Target, the Bordetella N-acetyltransferase YedL: MELETAYWDGELVIAVQPREARMSHWIHAPRAWRSLDGQMLFDLTDSDWDLYGVSGDDEDCLVLALRRYPGAGPLVRLTIARGSLDMHLEGRSLPADDLLQQLQAWTDA

Starting nanobody, numbered sequentially along its chain: QVQLVESGGGLVQAGGSLRLSCAASGLTSDIIIAGWFRQAPGKEREFVAAILFDGRTDYADSVKGRFTISRDNSKNTQYLQMNSLKPEDTAVYYCAALTFKALGRPDDYDYWGQGTQVTVSS

The two are predicted to dock like this:
């Protein structure tokens, strides 16, 4: 069952899908879309990427903390800008459909 | 300046209970992971428990069913309830926090407390 959260009066929706990665260990694999037209920003639901949290300290962007299960690596910062919905992974601009590939490249570096 | 301060340690007989507290002050961003670690004399520091921003918890196998990590909804305080204590639980217990500000660094919590001694007598 997905758990959805809408941001910025519904401009952006982030949903997490709980998935059992190992016995008793659950990760929250996220996907996100623009509510107006349903355009997908990213879909990590078939991946091992776990959304640890979302911070909205800045009203003009969200910060998502992601980590690959069962990695020993650090949490990775993904930001989404209000309005444009432009994404940056650790400060680098991303096209919408490229997030999983860029996350894999980040962890391989 | 961020500070994590543990309290609640002490001496207790085997089978007893203690509740540790960790108060955080000076935070400039939200905590993603709040954790407890312990270190017995002559041993490496080991993971005990963690609670995530979304409320999920994780425990070392050696403490599952006996220890419970939680947060106080009102403030930046986390707790470790330790029940059915055993002499092998004797250690210095440290709280730790990873915040949104420190993303991108591998395997390190940003902030650590100074530790509180827990001693379980047989």
């Amino acid at each position: 069952m997905e758990l959805e959260t809408a941001y910025w009066d519904g401009e952006l929706v982030i949903a997490v899908q709980p998935r059992e990665a190992r016995m008793s260990h659950w990760i929250h694999a996220p996907r996100a879309w623009r509510s107006l037209d349903g355009q997908m920003l990213f879909d990590l639901t078939d991946s091992d990427w776990d959304l640890y949290g979302v911070s909205g300290d800045d009203e003009d962007c969200l910060v998502l903390a992601l980590r690959r299960y069962p990695g020993a690596g650090p949490l990775v910062r993904l930001t989404i800008a209000r309005g444009s919905l432009d994404m940056h992974l650790e400060g680098r601009s991303l096209p919408a459909d490229d997030l999983l590939q860029q996350l894999q490249a980040w962890t391989d570096a | 300046q961020v500070q994590l301060v543990e309290s609640g340690g002490g001496l207790v007989q085997a089978g007893g209970s203690l509740r540790l507290s960790c108060a955080a002050s000076g935070l400039t961003s939200d905590i993603i992971i709040a954790g407890w670690f312990r270190q017995a004399p002559g041993k490496e520091r080991e993971f005990v428990a963690a609670i995530l921003f979304d409320g999920r918890t994780d425990y070392a196998d050696s403490v599952k069913g006996r220890f419970t990590i939680s947060r106080d909804n009102s403030k930046n305080t986390q707790y470790l309830q330790m029940n059915s204590l055993k002499p092998e639980d004797t250690a210095v217990y440290y709280c730790a926090a990873l915040t949104f500000k420190a993303l991108g660094r591998p395997d390190d919590y940003d902030y650590w407390g100074q530790g509180t001694q827990v001693t379980v007598s047989s």

Every structure and binding outcome here is predicted by computation, and none is measured.

## Mutant 1

Problem: Binder I32 rests against target Y52, A65 and L75. Binder R56 forms a salt bridge with target D50, touches H28 and hydrogen-bonds to the W26 and L51 backbone. Is I32W with R56Q positive, negative or null for affinity?

Solution: Strongly negative, the prediction says, so the starting design remains the incumbent. No reliable pose emerges. Tryptophan may crowd the surface, and neutral glutamine cannot keep the salt bridge.

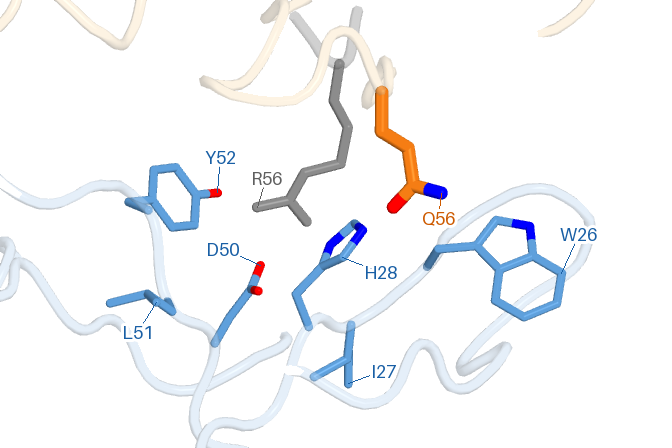
R56Q near target W26, H28 and D50, with the old side chain gray, the new one orange and target residues blue. Each close-up shows one of several predicted models, with close polar atoms joined by dashes; only those that persist from model to model count as bonds in the text.

## Mutant 2

Problem: Binder I33 contacts target Y52 and L75, while binder L103 meets target A65, L75 and R77. Is binding better after I33P and L103K, or not?

Solution: Not better; it is predicted to be far worse, with the binder's placement uncertain. Proline may distort CDR1, and lysine brings charge to a partly nonpolar patch beside an arginine.

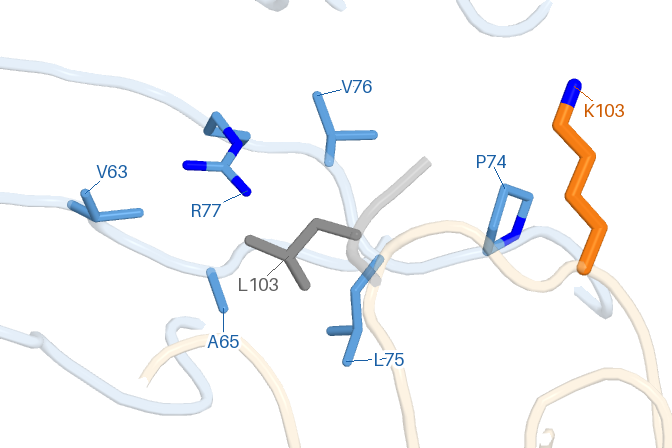
L103K, overlaid on the earlier pose, beside target A65, L75 and R77.

## Mutant 3

Problem: Binder L52 leans on target Y52, and binder D54 hydrogen-bonds to target H28. Do L52T and D54S leave the target bound more firmly than the incumbent does?

Solution: No, much less firmly in the model, which finds no dependable arrangement. The shorter CDR2 side chains may fail to reach their partners.

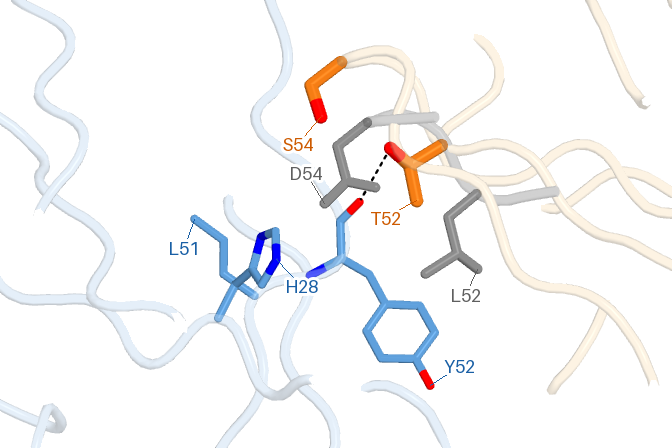
L52T and D54S near target H28, L51 and Y52.

## Mutant 4

Problem: Binder S29 grazes target D57, and binder R56 pairs with target D50. How would S29A and R56Q change the interaction?

Solution: They are expected to weaken it greatly, leaving no clear binding mode. Both mutants carrying R56Q fare badly, which implicates the lost arginine without isolating it.

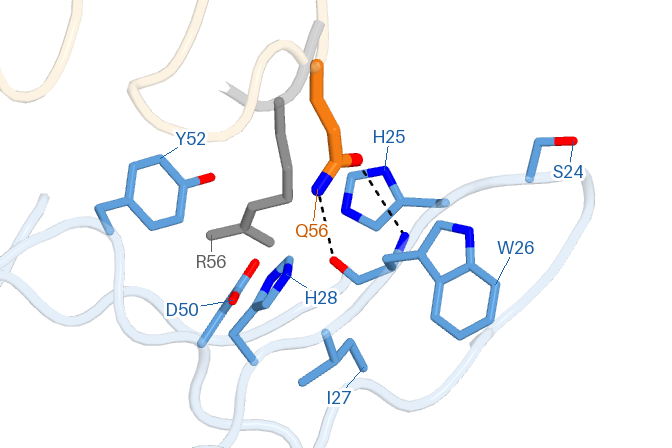
R56Q among target W26, H28, D50 and Y52.

## Mutant 5

Problem: Binder D30 lies near the like-charged target D57, and binder D107 brushes target A72 and G73. After D30F and D107S, does the nanobody bind more or less avidly?

Solution: Far less avidly, by prediction, and without a trustworthy pose. The old contacts don't explain this, since removing a repulsion should help.

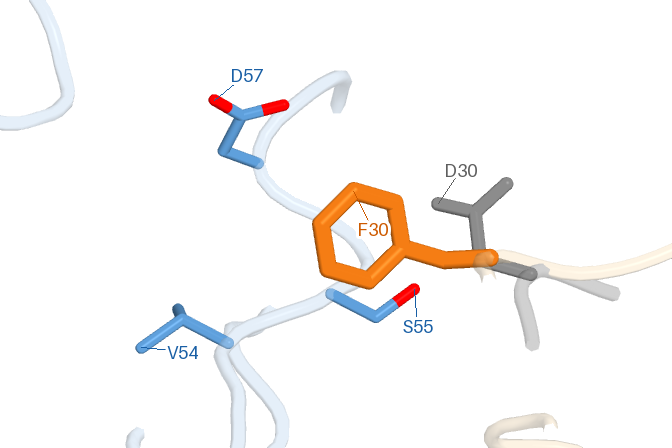
D30F beside target V54, S55 and D57.

## Mutant 6

Problem: Binder L98 and L103 both touch target L75, and the latter also meets target A65 and R77. Are L98F and L103I bad news for binding?

Solution: Yes, predicted binding suffers, though less than in the preceding mutants. The new contacts are unresolved. Both CDR3 substitutions stay hydrophobic, so shape may be the trouble.

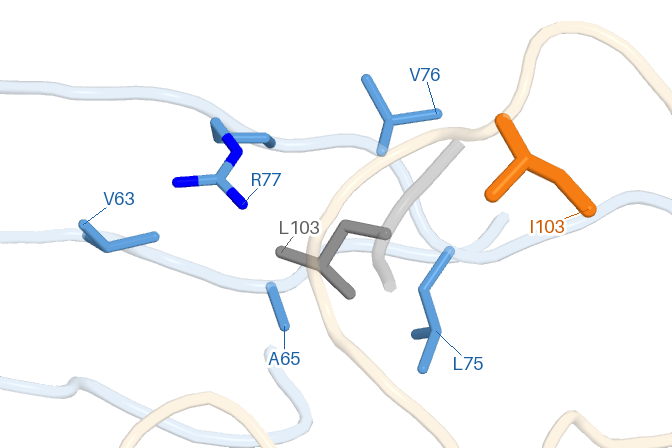
L103I, overlaid on the earlier pose, near target A65, L75 and R77.

## Mutant 7

Problem: Binder I33 sits against target Y52 and L75, and binder D54 hydrogen-bonds to target H28. Do I33L and D54P rate as positive, negative or null for affinity?

Solution: Very negative, as computed, with no convincing placement. Proline gives up the hydrogen bond and may bend CDR2, though leucine could also fit poorly.

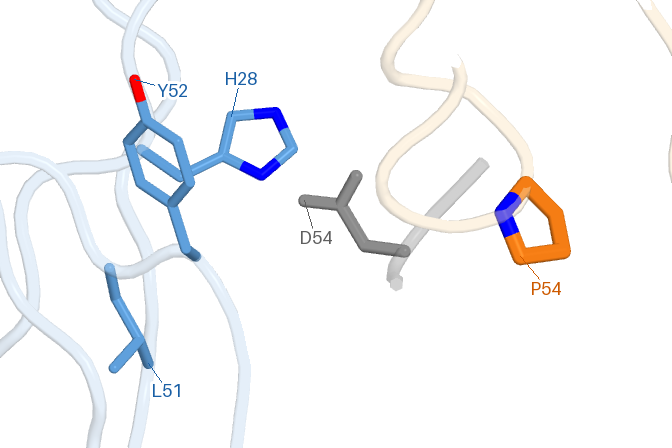
D54P, overlaid on the earlier pose, near target H28, L51 and Y52.

## Mutant 8

Problem: In CDR1, binder D30 is close to the acidic target D57, and binder I32 contacts target Y52, A65 and L75. Is binding better after D30T and I32V?

Solution: Better, yes, in the prediction, and both substitutions enter the new incumbent. T30 has no lasting contact, and V32 only skims target G53 and V54. The pose shifts: binder I33 reaches target G53, while binder F53 gains packing against target L51 and a backbone-to-backbone hydrogen bond with target Y52. Binder L98 loses its hold on target L75. Reduced repulsion, a smaller side chain or both may let the loops settle against the target's strand.

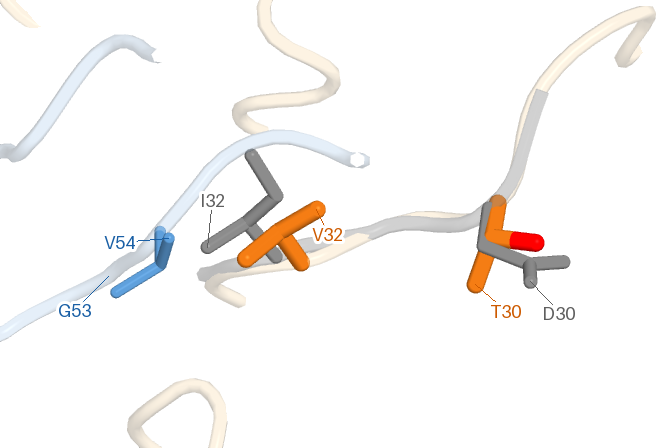
I32V and D30T with target G53 and V54, the old binder overlaid on the new pose.

## Mutant 9

Problem: Binder I33 now lies against target Y52 and G53, while binder L98 grazes target A65, L75 and R77. Do I33F and L98N hold the target more firmly?

Solution: No, far less firmly by prediction, with no settled pose. Phenylalanine may be too bulky against the strand, and polar asparagine may unsettle CDR3.

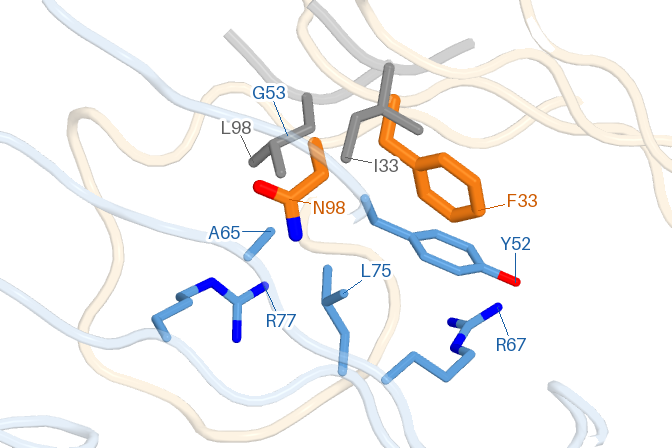
I33F and L98N near target Y52, G53, A65 and L75.

## Mutant 10

Problem: Binder L52 touches target Y52. Binder D108 nestles against target P74 and L75, hydrogen-bonding to the L75 backbone and, through its own backbone, to target R77. How would L52G and D108F change the interaction?

Solution: They would sharply weaken it, according to the model, which cannot place the binder reliably. Glycine offers no side chain for packing, and phenylalanine cannot replace aspartate's hydrogen bonding; either could be responsible.

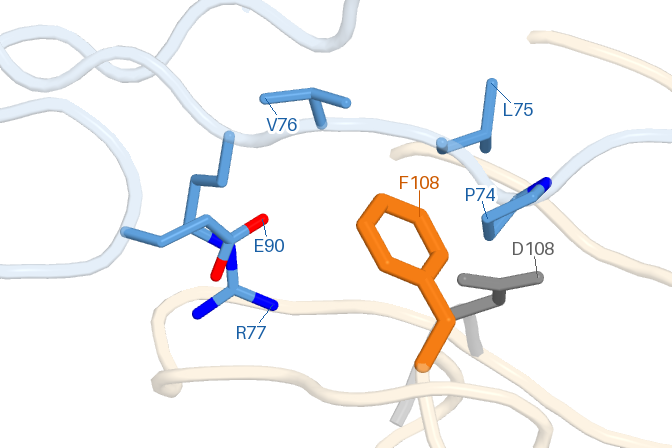
D108F beside target P74, L75 and R77.

## Mutant 11

Problem: Binder F100 covers target G53, V54, S55, V63 and A65, while binder D108 engages target P74, L75 and R77. After F100L and D108Y, is binding more or less avid?

Solution: Much less avid, the computation suggests, and the geometry is uncertain. Leucine may cover the patch less fully, and tyrosine may crowd the target's loop.

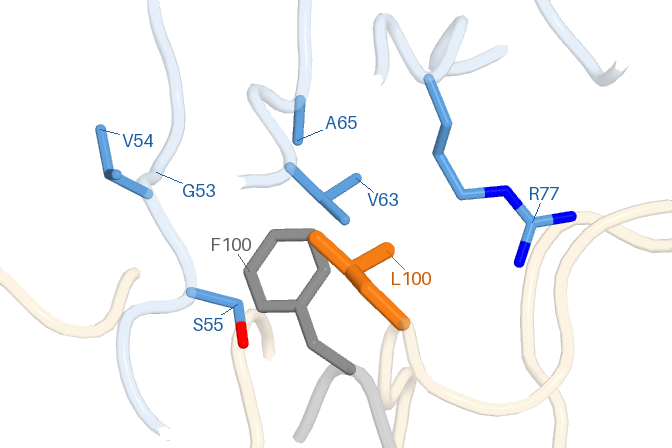
F100L over target G53, V54, S55, V63 and A65.

## Mutant 12

Problem: Binder R56 makes polar bonds to target W26, H28, D50 and L51, and binder D107's backbone hydrogen-bonds to target R77. Are R56I and D107V bad news?

Solution: Yes, modelled binding suffers badly, and no credible pose appears. Valine could keep a backbone bond, so losing arginine's network is the likelier cause.

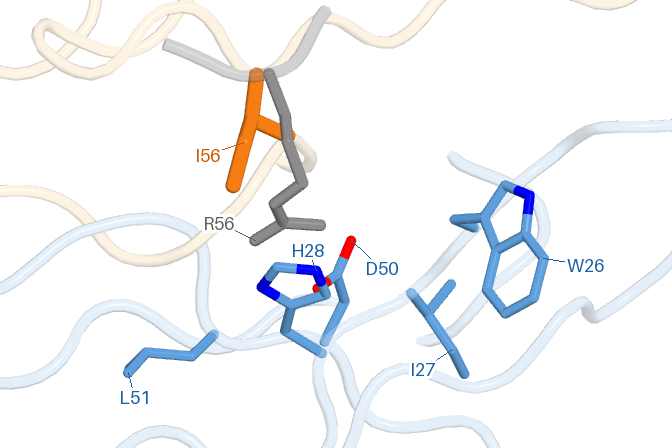
R56I, overlaid on the earlier pose, near target W26, H28 and D50.

## Mutant 13

Problem: Binder L52 meets target Y52, and binder R56 holds the site around target D50. Is L52K with R56L positive, negative or null for affinity?

Solution: Heavily negative in the prediction, with contacts left undefined. The chemistry looks reversed, putting charge at a hydrophobic contact and hydrocarbon at an acidic one.

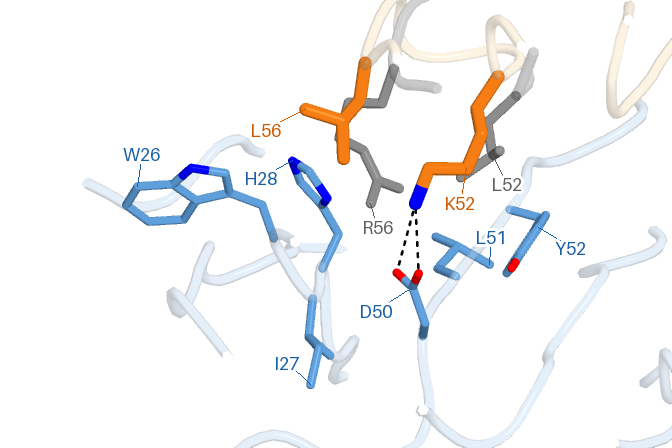
R56L and L52K near target H28, D50 and Y52.

## Mutant 14

Problem: Binder V32 skims target G53 and V54, and binder F100 spans target G53, V54, S55, V63 and A65. Is binding better after V32I and F100L, or not?

Solution: No, it is computed to be far worse. I32 touches target G53, L100 keeps phenylalanine's partners, and binder D108 gains a salt bridge with target R67. However, binder I33 loses target G53, and binder F53 loses its packing with target L51 and backbone bond with target Y52. Either substitution may ease the loops off the strand.

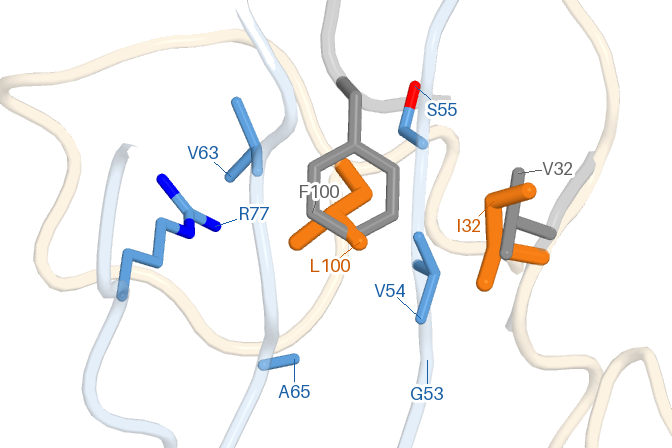
F100L and V32I near target G53, V54, V63 and A65.

## Mutant 15

Problem: Neither binder T57 nor G104 contacts the target consistently. Do T57F and G104P leave it bound more firmly than the incumbent does?

Solution: Yes, more firmly as predicted, and both are carried forward. F57 only brushes target H25, and P104 makes no stable contact. Binder K64 gains a hydrogen bond to target M23's backbone, while binder D107 loses its bond to target R77. These contacts hardly explain the gain; proline may stiffen CDR3.

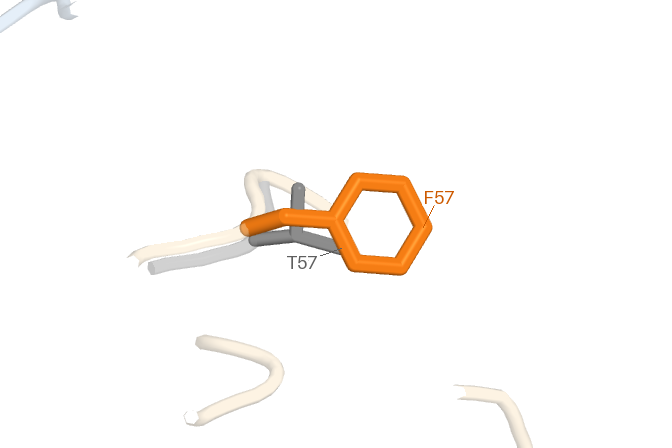
T57F, with no target residue close enough to draw.

## Mutant 16

Problem: Binder I33 and L52 both rest against target Y52, with I33 also reaching target G53. How would I33E and L52V change the interaction?

Solution: They are predicted to weaken it severely, leaving the pose in doubt. Glutamate is probably costly to bury, and valine may fall short of the tyrosine.

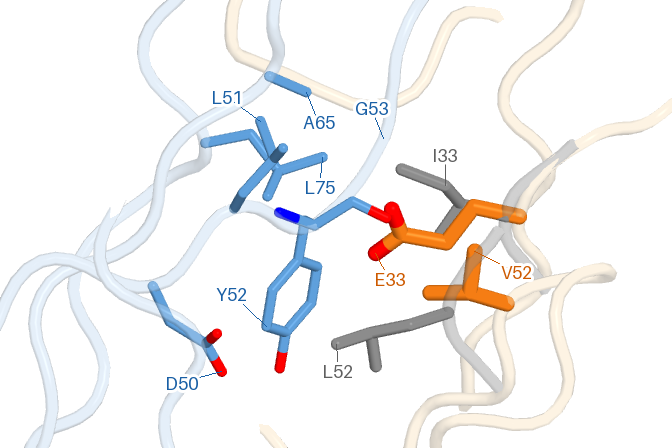
I33E and L52V, overlaid on the earlier pose, near target D50, Y52 and G53.

## Mutant 17

Problem: Binder I33 contacts target Y52 and G53, whereas binder A102 has no regular partner. After I33E and A102S, does the nanobody bind more or less avidly?

Solution: Far less avidly in the model, without a dependable orientation. Charge at position 33 is the likely culprit, although I33E is never tested alone.

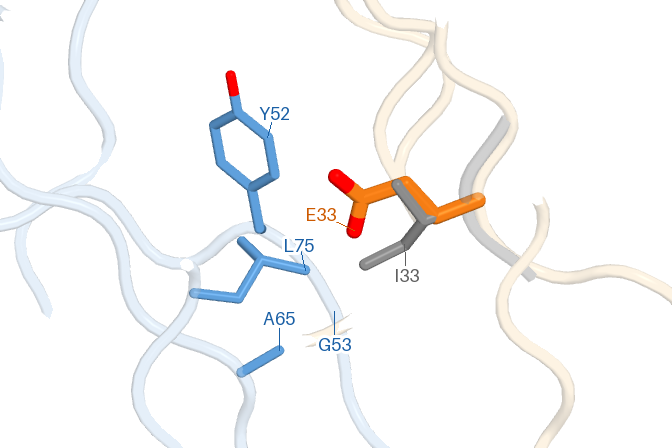
I33E, overlaid on the earlier pose, beside target Y52 and G53.

## What the target wants

The best design carries D30T, I32V, T57F and G104P. It is predicted to bind far better than the start, with a moderately confident interface.

Final sequence: QVQLVESGGGLVQAGGSLRLSCAASGLTSTIVIAGWFRQAPGKEREFVAAILFDGRFDYADSVKGRFTISRDNSKNTQYLQMNSLKPEDTAVYYCAALTFKALPRPDDYDYWGQGTQVTVSS

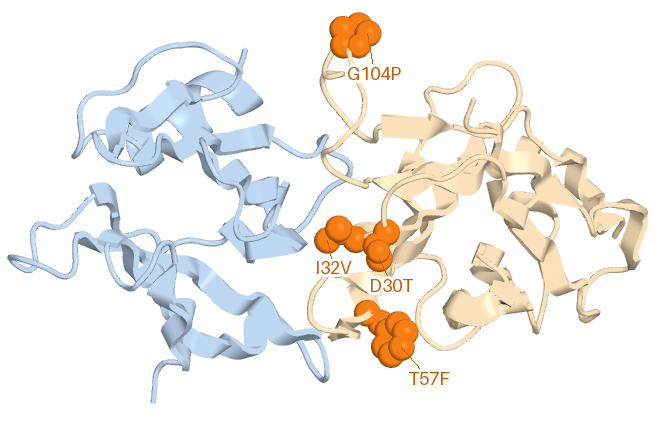
The final complex, with the target pale blue, the binder pale orange and side chains differing from the start as orange spheres.

The predictions favor hydrophobic binder residues I33, L52, F53 and F100 along the target's strand around Y52 and G53. They also favor arginine at binder position 56, bonding to target D50, H28 and nearby backbone, and aspartate at 108 against the target's P74 and L75 loop. Salt bridges surround this core, including binder D58 to target R67 and binder D110 to target R77.

Small neutral residues at binder positions 30 and 32 are favored as a pair, as is F57 with P104. The predictions argue against charge at 33 or 52, shorter side chains at 52 or 100, aromatics at 108, and replacing I33 or R56. Because every substitution comes paired with another, these single-position preferences remain inferences.